# Tuning a helical minibinder against a MarR family regulator

The target is a MarR family transcriptional regulator from Acidimicrobiales, possibly one domain of the full protein.

Target sequence: MDDHSADDVDLSTSADIDRLRVALIRVSRRIRTQARGDFSPSQLAVLGTIINHEPLTNSEIAEREHVRASTTSKIVDTLERAGLVRRTPDPDDRRRVQISVTDDGQVYADEVRAAGRTWLARQLEALDAGDVAIIGAAVPALERLLIGEPD

The site begins on an arginine-rich helix running through Arg19, Arg26 and Thr33. It continues over a loop containing Arg36 and Ser40 into the helix starting at Pro41, and also takes in a patch around Arg68, Thr71 and Lys74.

The starting binder has 81 residues, with two helices joined by a very acidic linker: GEEERRVRREVFEAYREDQEDAYEDFLMEYEDINGDDDDDDDDDDDEEAEIEALVAAFMEYMLDLMLYARDELRRRLRALR

A model of the two together, with the target as the first chain:
């Protein structure tokens, strides 16, 4: 292979590994910010957790997110004020409160995902076909990295 | 020259934009943890630990951005030659 003029990324060095790490973080953040509105990353994460596992108590959300219960309560307050989640009494214990997503909350979450996808698709369209093919071929390898995680 | 100045401007503007977005996220995350001054949360170490972790991650990322921008500038200026 002739690379006397190439600026190839060689992932065998810590500098190139750092370059990959930062590039991934930057792309991920750009995807997320396309439709985040005024919500923090944690607020969006909590909304997603509620959508996937509703109904949940505040304590159950806090456990899943590894966040203090008081911090979770503030996040849920924000989401409720925005109309994305609702608190309702637990039918089996009226002193307990269950948290679930509203129709608006589901629509909002879907819009955030779609906006990020749309942005990424547009960025891919701006690349040449060779770069797109390289990125596409990398996807299964990136997925394998996550599966192979040690405890 | 003019191309060099354009490259420097482009790299700096992207870096500044990334910094501003990261700082905005940091502020919102900080308010999630410590948004009520009258709440004497049991003043346990868990709140302090959450804040310390958030600050450490933010500062680490700001350093990453600076180093990335420095290296990007070096690469682009070298390509002009």
């Amino acid at each position: 292979m002739d690379d006397h003029s190439a600026d190839d990324v060689d992932l065998s060095t810590s500098a190139d590994i750092d370059r990959l790490r930062v590039a991934l973080i930057r792309v991920s953040r750009r995807i997320r910010t396309q439709a985040r509105g005024d919500f923090s990353p944690s607020q969006l994460a909590v909304l997603g957790t509620i959508i996937n596992h509703e109904p949940l108590t505040n304590s159950e959300i806090a456990e899943r997110e590894h966040v203090r219960a008081s911090t979770t309560s503030k996040i849920v307050d924000t989401l409720e004020r925005a109309g994305l989640v609702r608190r309702t009494p637990d039918p089996d214990d009226r002193r307990r409160v269950q948290i679930s997503v509203t129709d608006d909350g589901q629509v909002y979450a879907d819009e955030v995902r779609a906006a990020g996808r749309t942005w990424l698709a547009r960025q891919l369209e701006a690349l040449d076909a060779g770069d797109v093919a390289i990125i596409g071929a990398a996807v299964p390898a990136l997925e394998r990295l996550l599966i192979g995680e040690p405890d | 020259g003019e191309e060099e100045r354009r490259v420097r401007r482009e790299v700096f503007e992207a870096y500044r934009e990334d910094q501003e977005d990261a700082y905005e996220d940091f502020l919102m995350e900080y308010e999630d943890i410590n948004g009520d001054d009258d709440d004497d949360d049991d003043d346990d170490d868990d709140e302090e630990a959450e804040i310390e972790a958030l600050v450490a991650a933010f500062m680490e990322y700001m350093l990453d951005l600076m180093l990335y921008a420095r290296d990007e500038l070096r690469r682009r200026l070298r390509a002009l030659r």

All structures and binding effects here are predicted, and none is an experimental result. In each round, a script makes one or more swaps in the binder, and the variant is compared with the baseline, the best design so far.

## Contacts on both binder helices

Round 1 is Y61K, at a tyrosine on the binder's second helix that rests against target Ile25. The variant comes out far behind in the prediction, and it can no longer be placed reliably on the target. Lysine probably makes a poor substitute for the ring's broad nonpolar face, and it brings positive charge to an already basic helix.

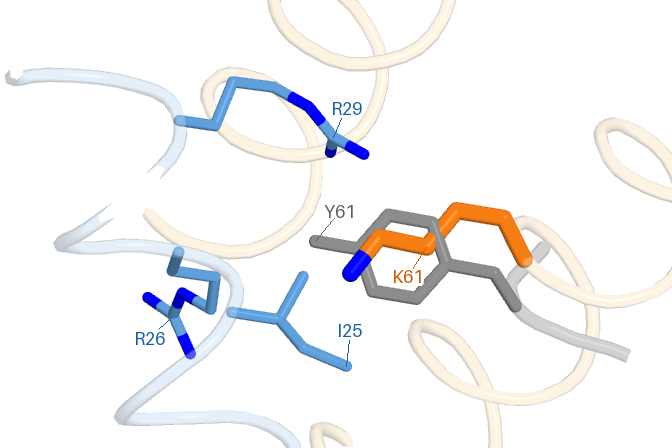
Y61K beside target Ile25, Arg26 and Arg29, with the old side chain gray, the new one orange and the target's residues blue. Each close-up shows one of several predicted models, with close polar atoms joined by dashes; only those that persist from model to model count as bonds in the text.

Round 2 tries D18E on the first helix, where the aspartate forms salt bridges with target Arg26 and Arg30. The prediction is essentially level, so the baseline stays. Glutamate pairs with the same arginines, whose flexible side chains can presumably accommodate a slightly longer acid.

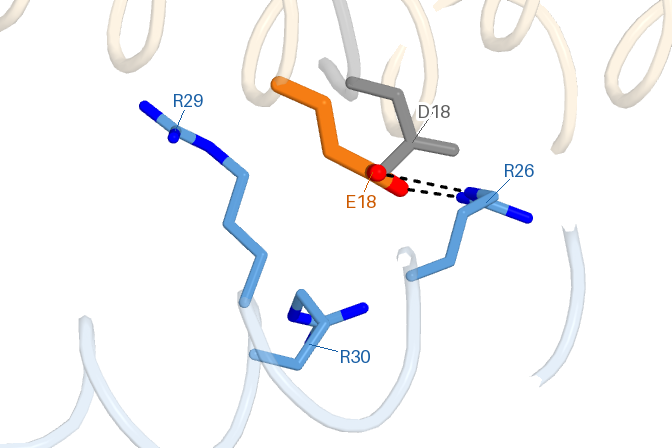
D18E with target Arg26, Arg29 and Arg30.

In round 3, D32H replaces an aspartate that hydrogen-bonds to target Ser40 and Gln43 and lies against Ile75. This is expected to hurt badly. No dependable binding mode emerges, perhaps because a bulkier, mostly neutral ring cannot reproduce the hydrogen bonds of a compact carboxylate.

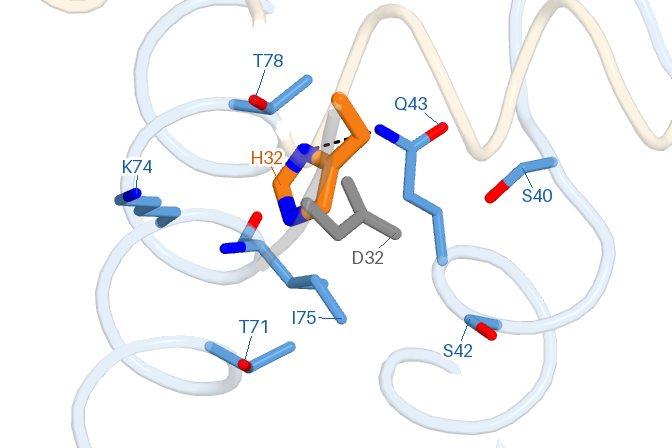
D32H among target residues including Ser40, Gln43, Lys74 and Ile75.

Round 4 combines D18E+Y68P. Binder Asp18 pairs with target Arg26 and Arg30, while binder Tyr68 lies across target Val22 and Arg26. The pair falls far behind in the prediction, leaving the complex uncertain. Since D18E alone is neutral, proline is the likely cause: it removes the aromatic surface and lacks the backbone NH that a helix needs.

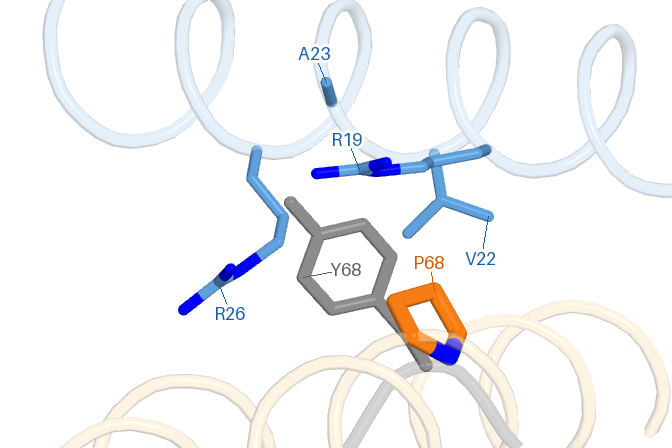
Y68P, with the variant overlaid on the earlier design's pose, near target Arg19, Val22, Ala23 and Arg26.

Round 5 makes N34V at the end of the first helix, where the asparagine only grazes target Lys74. It comes out ahead in the prediction and becomes the baseline. The backbone of Val34 now hydrogen-bonds to Lys74. Elsewhere, binder Met28 meets target Arg36, the binder's Ile33 backbone bonds to target Arg68, and binder Glu50 touches target Val67. Valine's side chain cannot hydrogen-bond, so it may act by adjusting how the helix end sits.

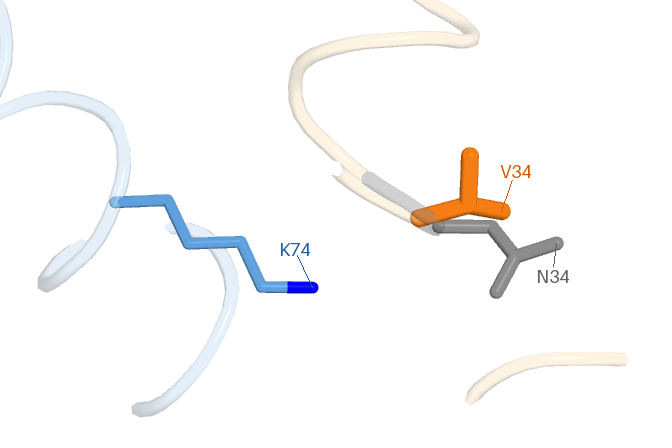
N34V next to target Lys74.

Round 6 tests D25E. Binder Asp25 sits against target Pro41 and forms salt bridges with Arg29, Arg32 and Arg36. The swap is expected to hurt and is dropped. Glutamate keeps the other partners but loses Arg36, and binder Glu50 leaves target Val67. The extra methylene may put the charge off center in the arginine cluster.

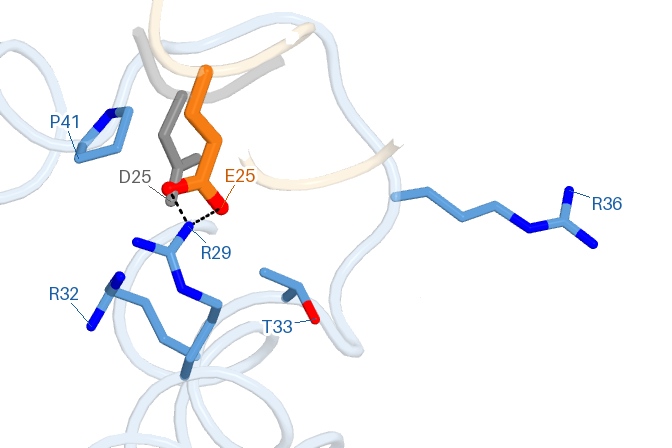
D25E with target Arg29, Arg32, Thr33, Arg36 and Pro41.

Round 7 brings L65M, at a second-helix leucine that leans on target Arg26. The prediction puts it far behind. Methionine still touches Arg26, and the only listed loss is binder Glu50's contact with target Val67, which hardly explains so large a drop. Leucine's branched, less flexible shape may matter.

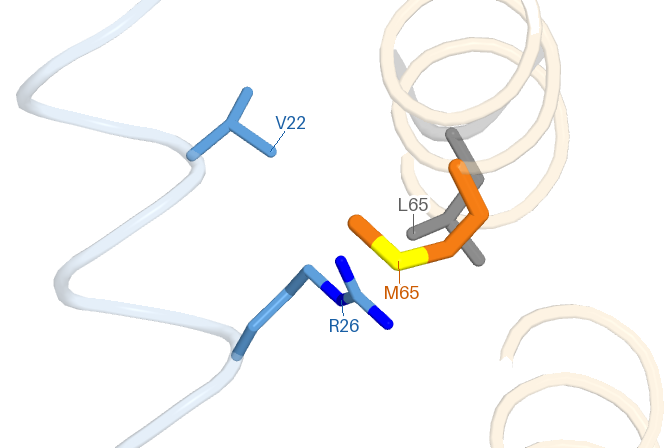
L65M beside target Val22 and Arg26.

Round 8 is I33L, at a binder residue whose backbone hydrogen-bonds to target Arg68 and Lys74. Modest as it looks, the swap is expected to hurt severely, and the binder's placement becomes unreliable. Leucine offers the same backbone groups, so those bonds alone do not explain it. Isoleucine's branching close to the backbone may help position them.

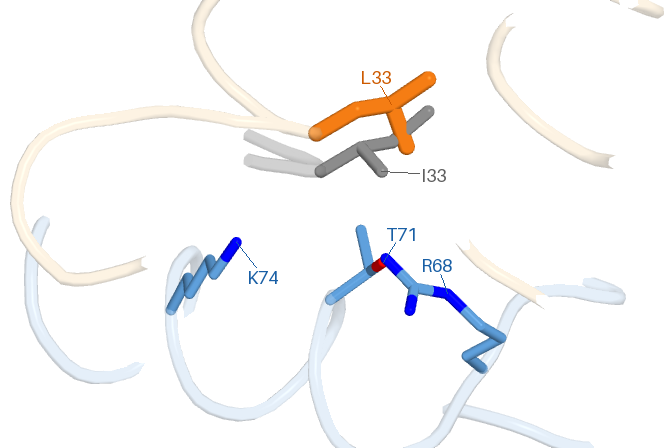
I33L near target Arg68, Thr71 and Lys74.

## The first helix's acidic face and the linker

Round 9 reverses two charges with D18K+E24K. Binder Asp18 pairs with target Arg26 and Arg30, and binder Glu24 with target Arg36. The variant lands far behind in the prediction, without a trustworthy docked structure. Repulsion between lysines and arginines is a plausible reason, though the blame cannot be divided between the swaps.

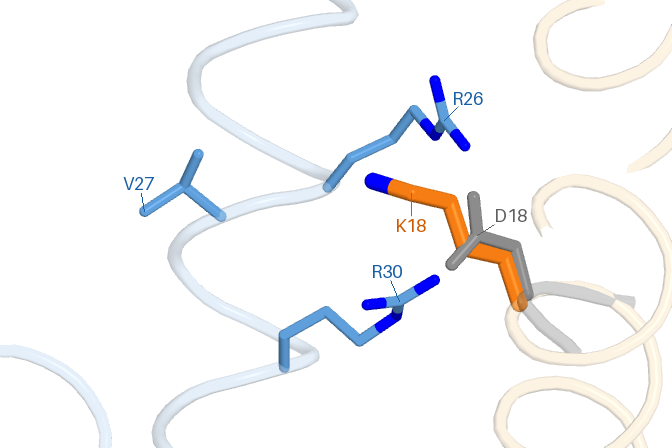
D18K, with the variant overlaid on the earlier design's pose, near target Arg26, Val27 and Arg30.

Round 10 changes only the binder glutamate paired with target Arg36, using E24R. It comes out behind in the prediction. The new arginine merely brushes target Gly37 and Asp38. Binder Met28 gains contact with Asp38, but binder Glu17, Asp21 and Asp25 lose target Arg30, Thr33 and Arg36, respectively. A positive charge here seems to unsettle the neighboring contacts as well.

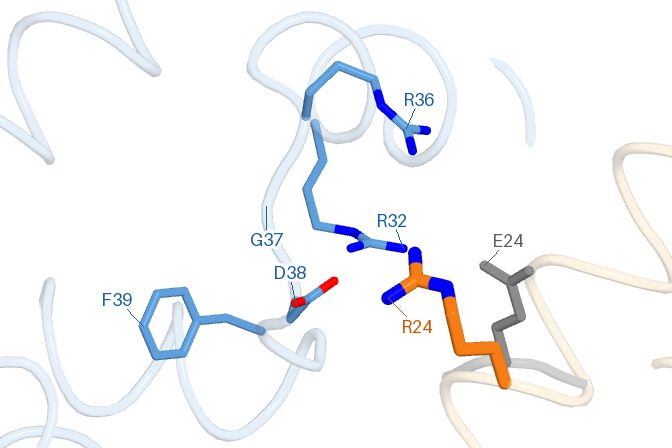
E24R beside target Arg32 and the loop from Arg36 to Phe39.

Round 11 pairs D36G+E47M. Binder Asp36, in the linker, has no lasting target contact, and binder Glu47, on the second helix, rests against target Arg68. Together the swaps are expected to help, and both enter the baseline. Met47 still lies against Arg68, Gly36 stays clear of the target, and the backbone of binder Gly35 gains a hydrogen bond to target Lys74. Glycine may let the linker turn more easily, or methionine may suit the arginine's hydrocarbon stem, but neither is tested alone.

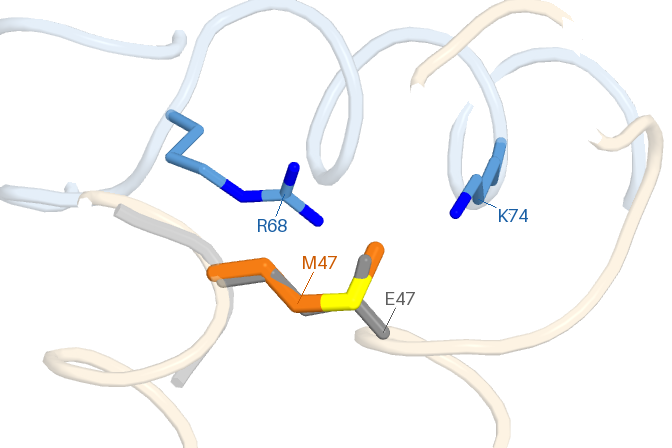
E47M with target Arg68 and Lys74.

Round 12 applies E24R+D40G. In this baseline, binder Glu24 only just reaches target Arg36, and linker residue Asp40 skims target Ser70. The result is far behind in the prediction. Neither new residue holds a target contact, and binder Asp21, Glu29 and Asp32 lose their links to target Thr33, Pro41 and Ser40, respectively. E24R probably contributes, given round 10, but the share due to D40G is unknown.

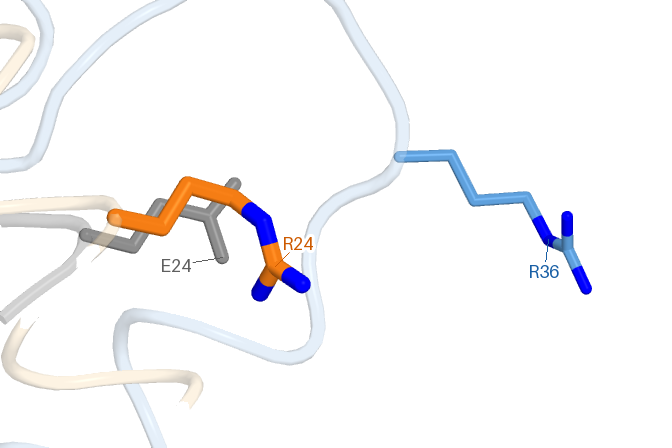
E24R near target Arg36.

## Along the first helix and out to the C-terminus

Round 13 repeats D25E on the updated baseline, where the aspartate still engages target Arg29, Arg32, Arg36 and Pro41. This time it is expected to hurt greatly. The Arg36 salt bridge again disappears, along with binder Asp21's contact with target Thr33. The shorter acid appears to fit the cluster better in this setting too.

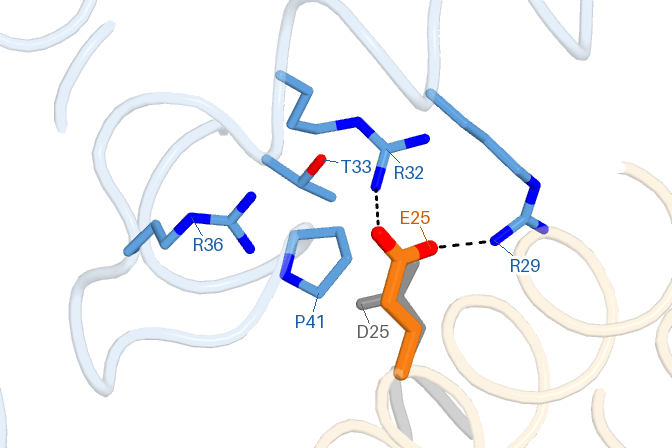
D25E among target Arg29, Arg32, Thr33, Arg36 and Pro41.

Round 14 is M28A, at a methionine lying against target Phe39 and Ser40. The variant comes out far behind in the prediction, with no convincing arrangement of the complex. Alanine is probably too short to reach that loop, removing a nonpolar contact from a largely polar face.

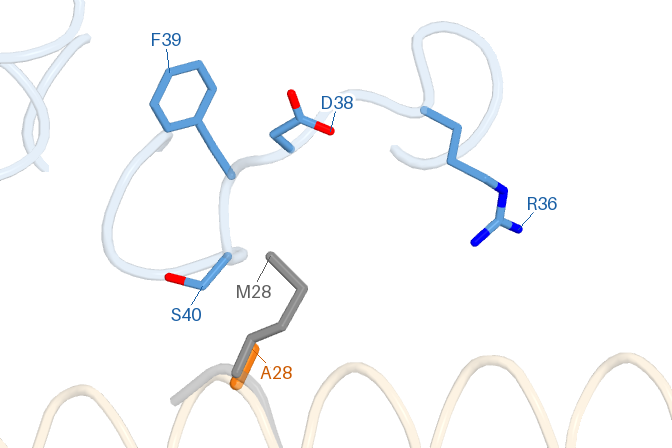
M28A facing target Arg36, Asp38, Phe39 and Ser40.

Round 15 adds two acids through A14E+Y15D. The backbone of binder Ala14 hydrogen-bonds to target Arg30, and binder Tyr15 lightly touches target Arg26. The combination is expected to hurt substantially. Neither acid finds a steady partner. Binder Glu29 gains contact with target Ser40 but leaves Pro41, while binder Asp21 and Asp32 lose target Thr33 and Ser40, respectively. The helix may have shifted, through either swap or both, so extra negative charge is no guarantee of new salt bridges.

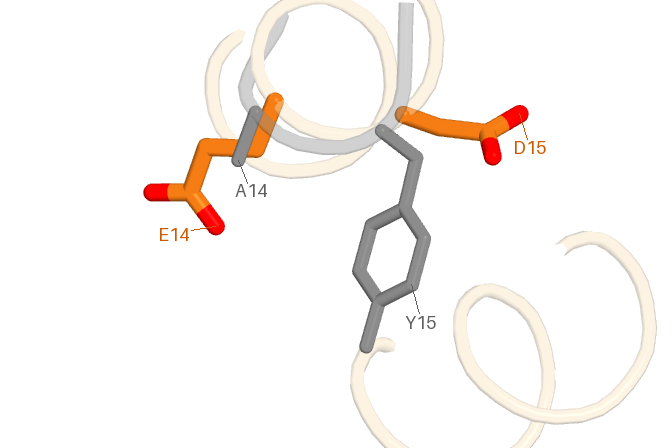
A14E+Y15D, with the old binder overlaid on the new pose and no target residue near enough to draw.

Round 16 tries E29R. The binder's glutamate sits against target Pro41 and hydrogen-bonds to both the backbone and side chain of Ser42. The prediction leaves this variant far behind and its position on the target unresolved. The start of a helix exposes NH groups and carries a partial positive charge, which likely suits a carboxylate much better than arginine.

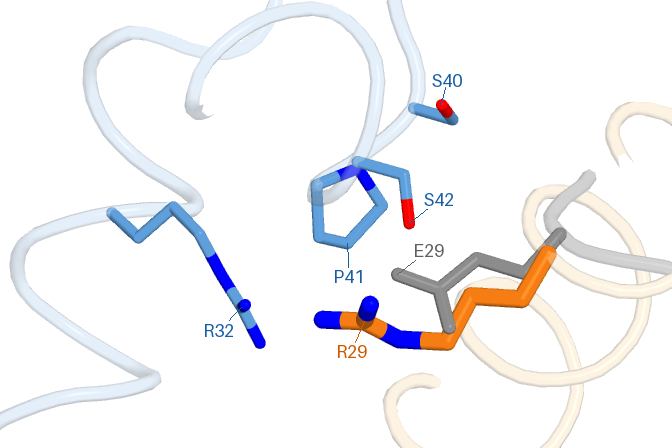
E29R near target Arg32, Ser40, Pro41 and Ser42.

Round 17 makes D21I, replacing a binder aspartate that touches target Thr33. It comes out ahead in the prediction and takes over as the baseline. Isoleucine lies against target Arg30. Binder Asp18 gains close contact with target Arg26 and binder Tyr68 with target Ala23, although binder Asp46 leaves target Arg68. A nonpolar group can cover an arginine's stem, and removing an acid may also ease repulsion on this crowded face of the binder.

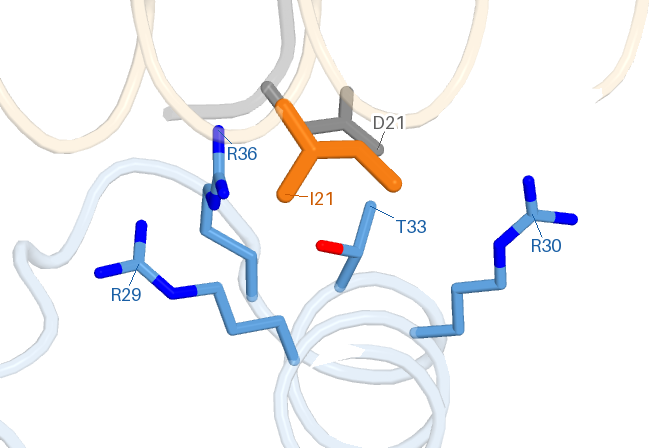
D21I with target Arg29, Arg30, Thr33 and Arg36.

Round 18 is D25E+R81Q. Binder Asp25 again contacts target Arg29, Arg32, Arg36 and Pro41, while the binder's terminal Arg81 has no regular partner on the target. The pair is about even in the prediction and is not adopted. Gln81 stays unengaged, but Glu25 now keeps all the aspartate's partners, including Arg36. That fits the idea that the earlier penalties involved losing this salt bridge, though either Ile21 or Gln81 could account for the different outcome.

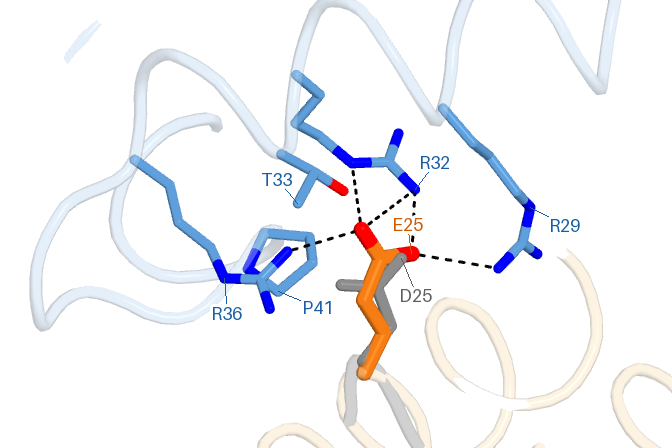
D25E alongside target Arg29, Arg32, Thr33, Arg36 and Pro41.

## What the target wants from a binder

The best design is the round 17 baseline, carrying D21I+N34V+D36G+E47M. It comes out far ahead of the start in the prediction, with a confidently modelled interface.

Final sequence: GEEERRVRREVFEAYREDQEIAYEDFLMEYEDIVGGDDDDDDDDDDMEAEIEALVAAFMEYMLDLMLYARDELRRRLRALR

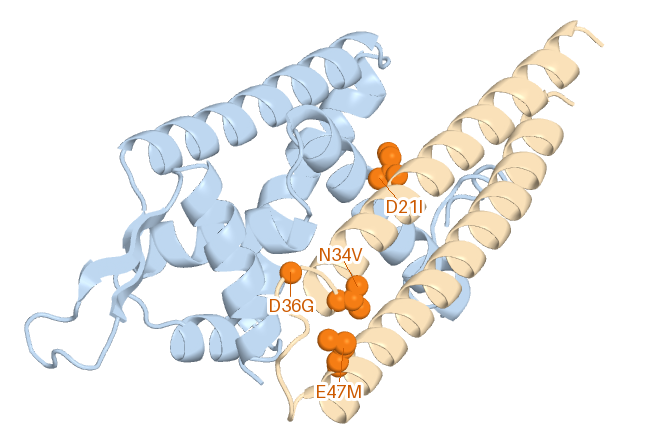
The final complex, with the target pale blue, the binder pale orange and the side chains that differ from the start as orange spheres.

The predictions favor well-placed acids along the binder's first helix. Position 18 takes aspartate or glutamate opposite target Arg26 and Arg30, Glu24 faces target Arg36, and aspartate is the safer choice at 25 for the arginine cluster. Binder Glu29 and Asp32 supply hydrogen bonds to the target's Ser40 to Gln43 stretch. On the second helix, Glu50 and Asp64 pair with target Arg68 and Arg21, though neither is varied.

Nonpolar shape counts too. The predictions favor binder Ile21 against target Arg30, Met28 on the loop around target Phe39, and Tyr61, Leu65 and Tyr68 along the arginine-rich helix. Near target Arg68 and Lys74, they favor Ile33 and Val34 ending the binder's first helix, with Gly36 and Met47 supported only as a pair.

They weigh against positive charge facing this basic surface, proline within the second helix, trimming Met28, and adding acids that find no partner. Even conservative swaps deserve a check, since I33L and L65M both carry large predicted costs.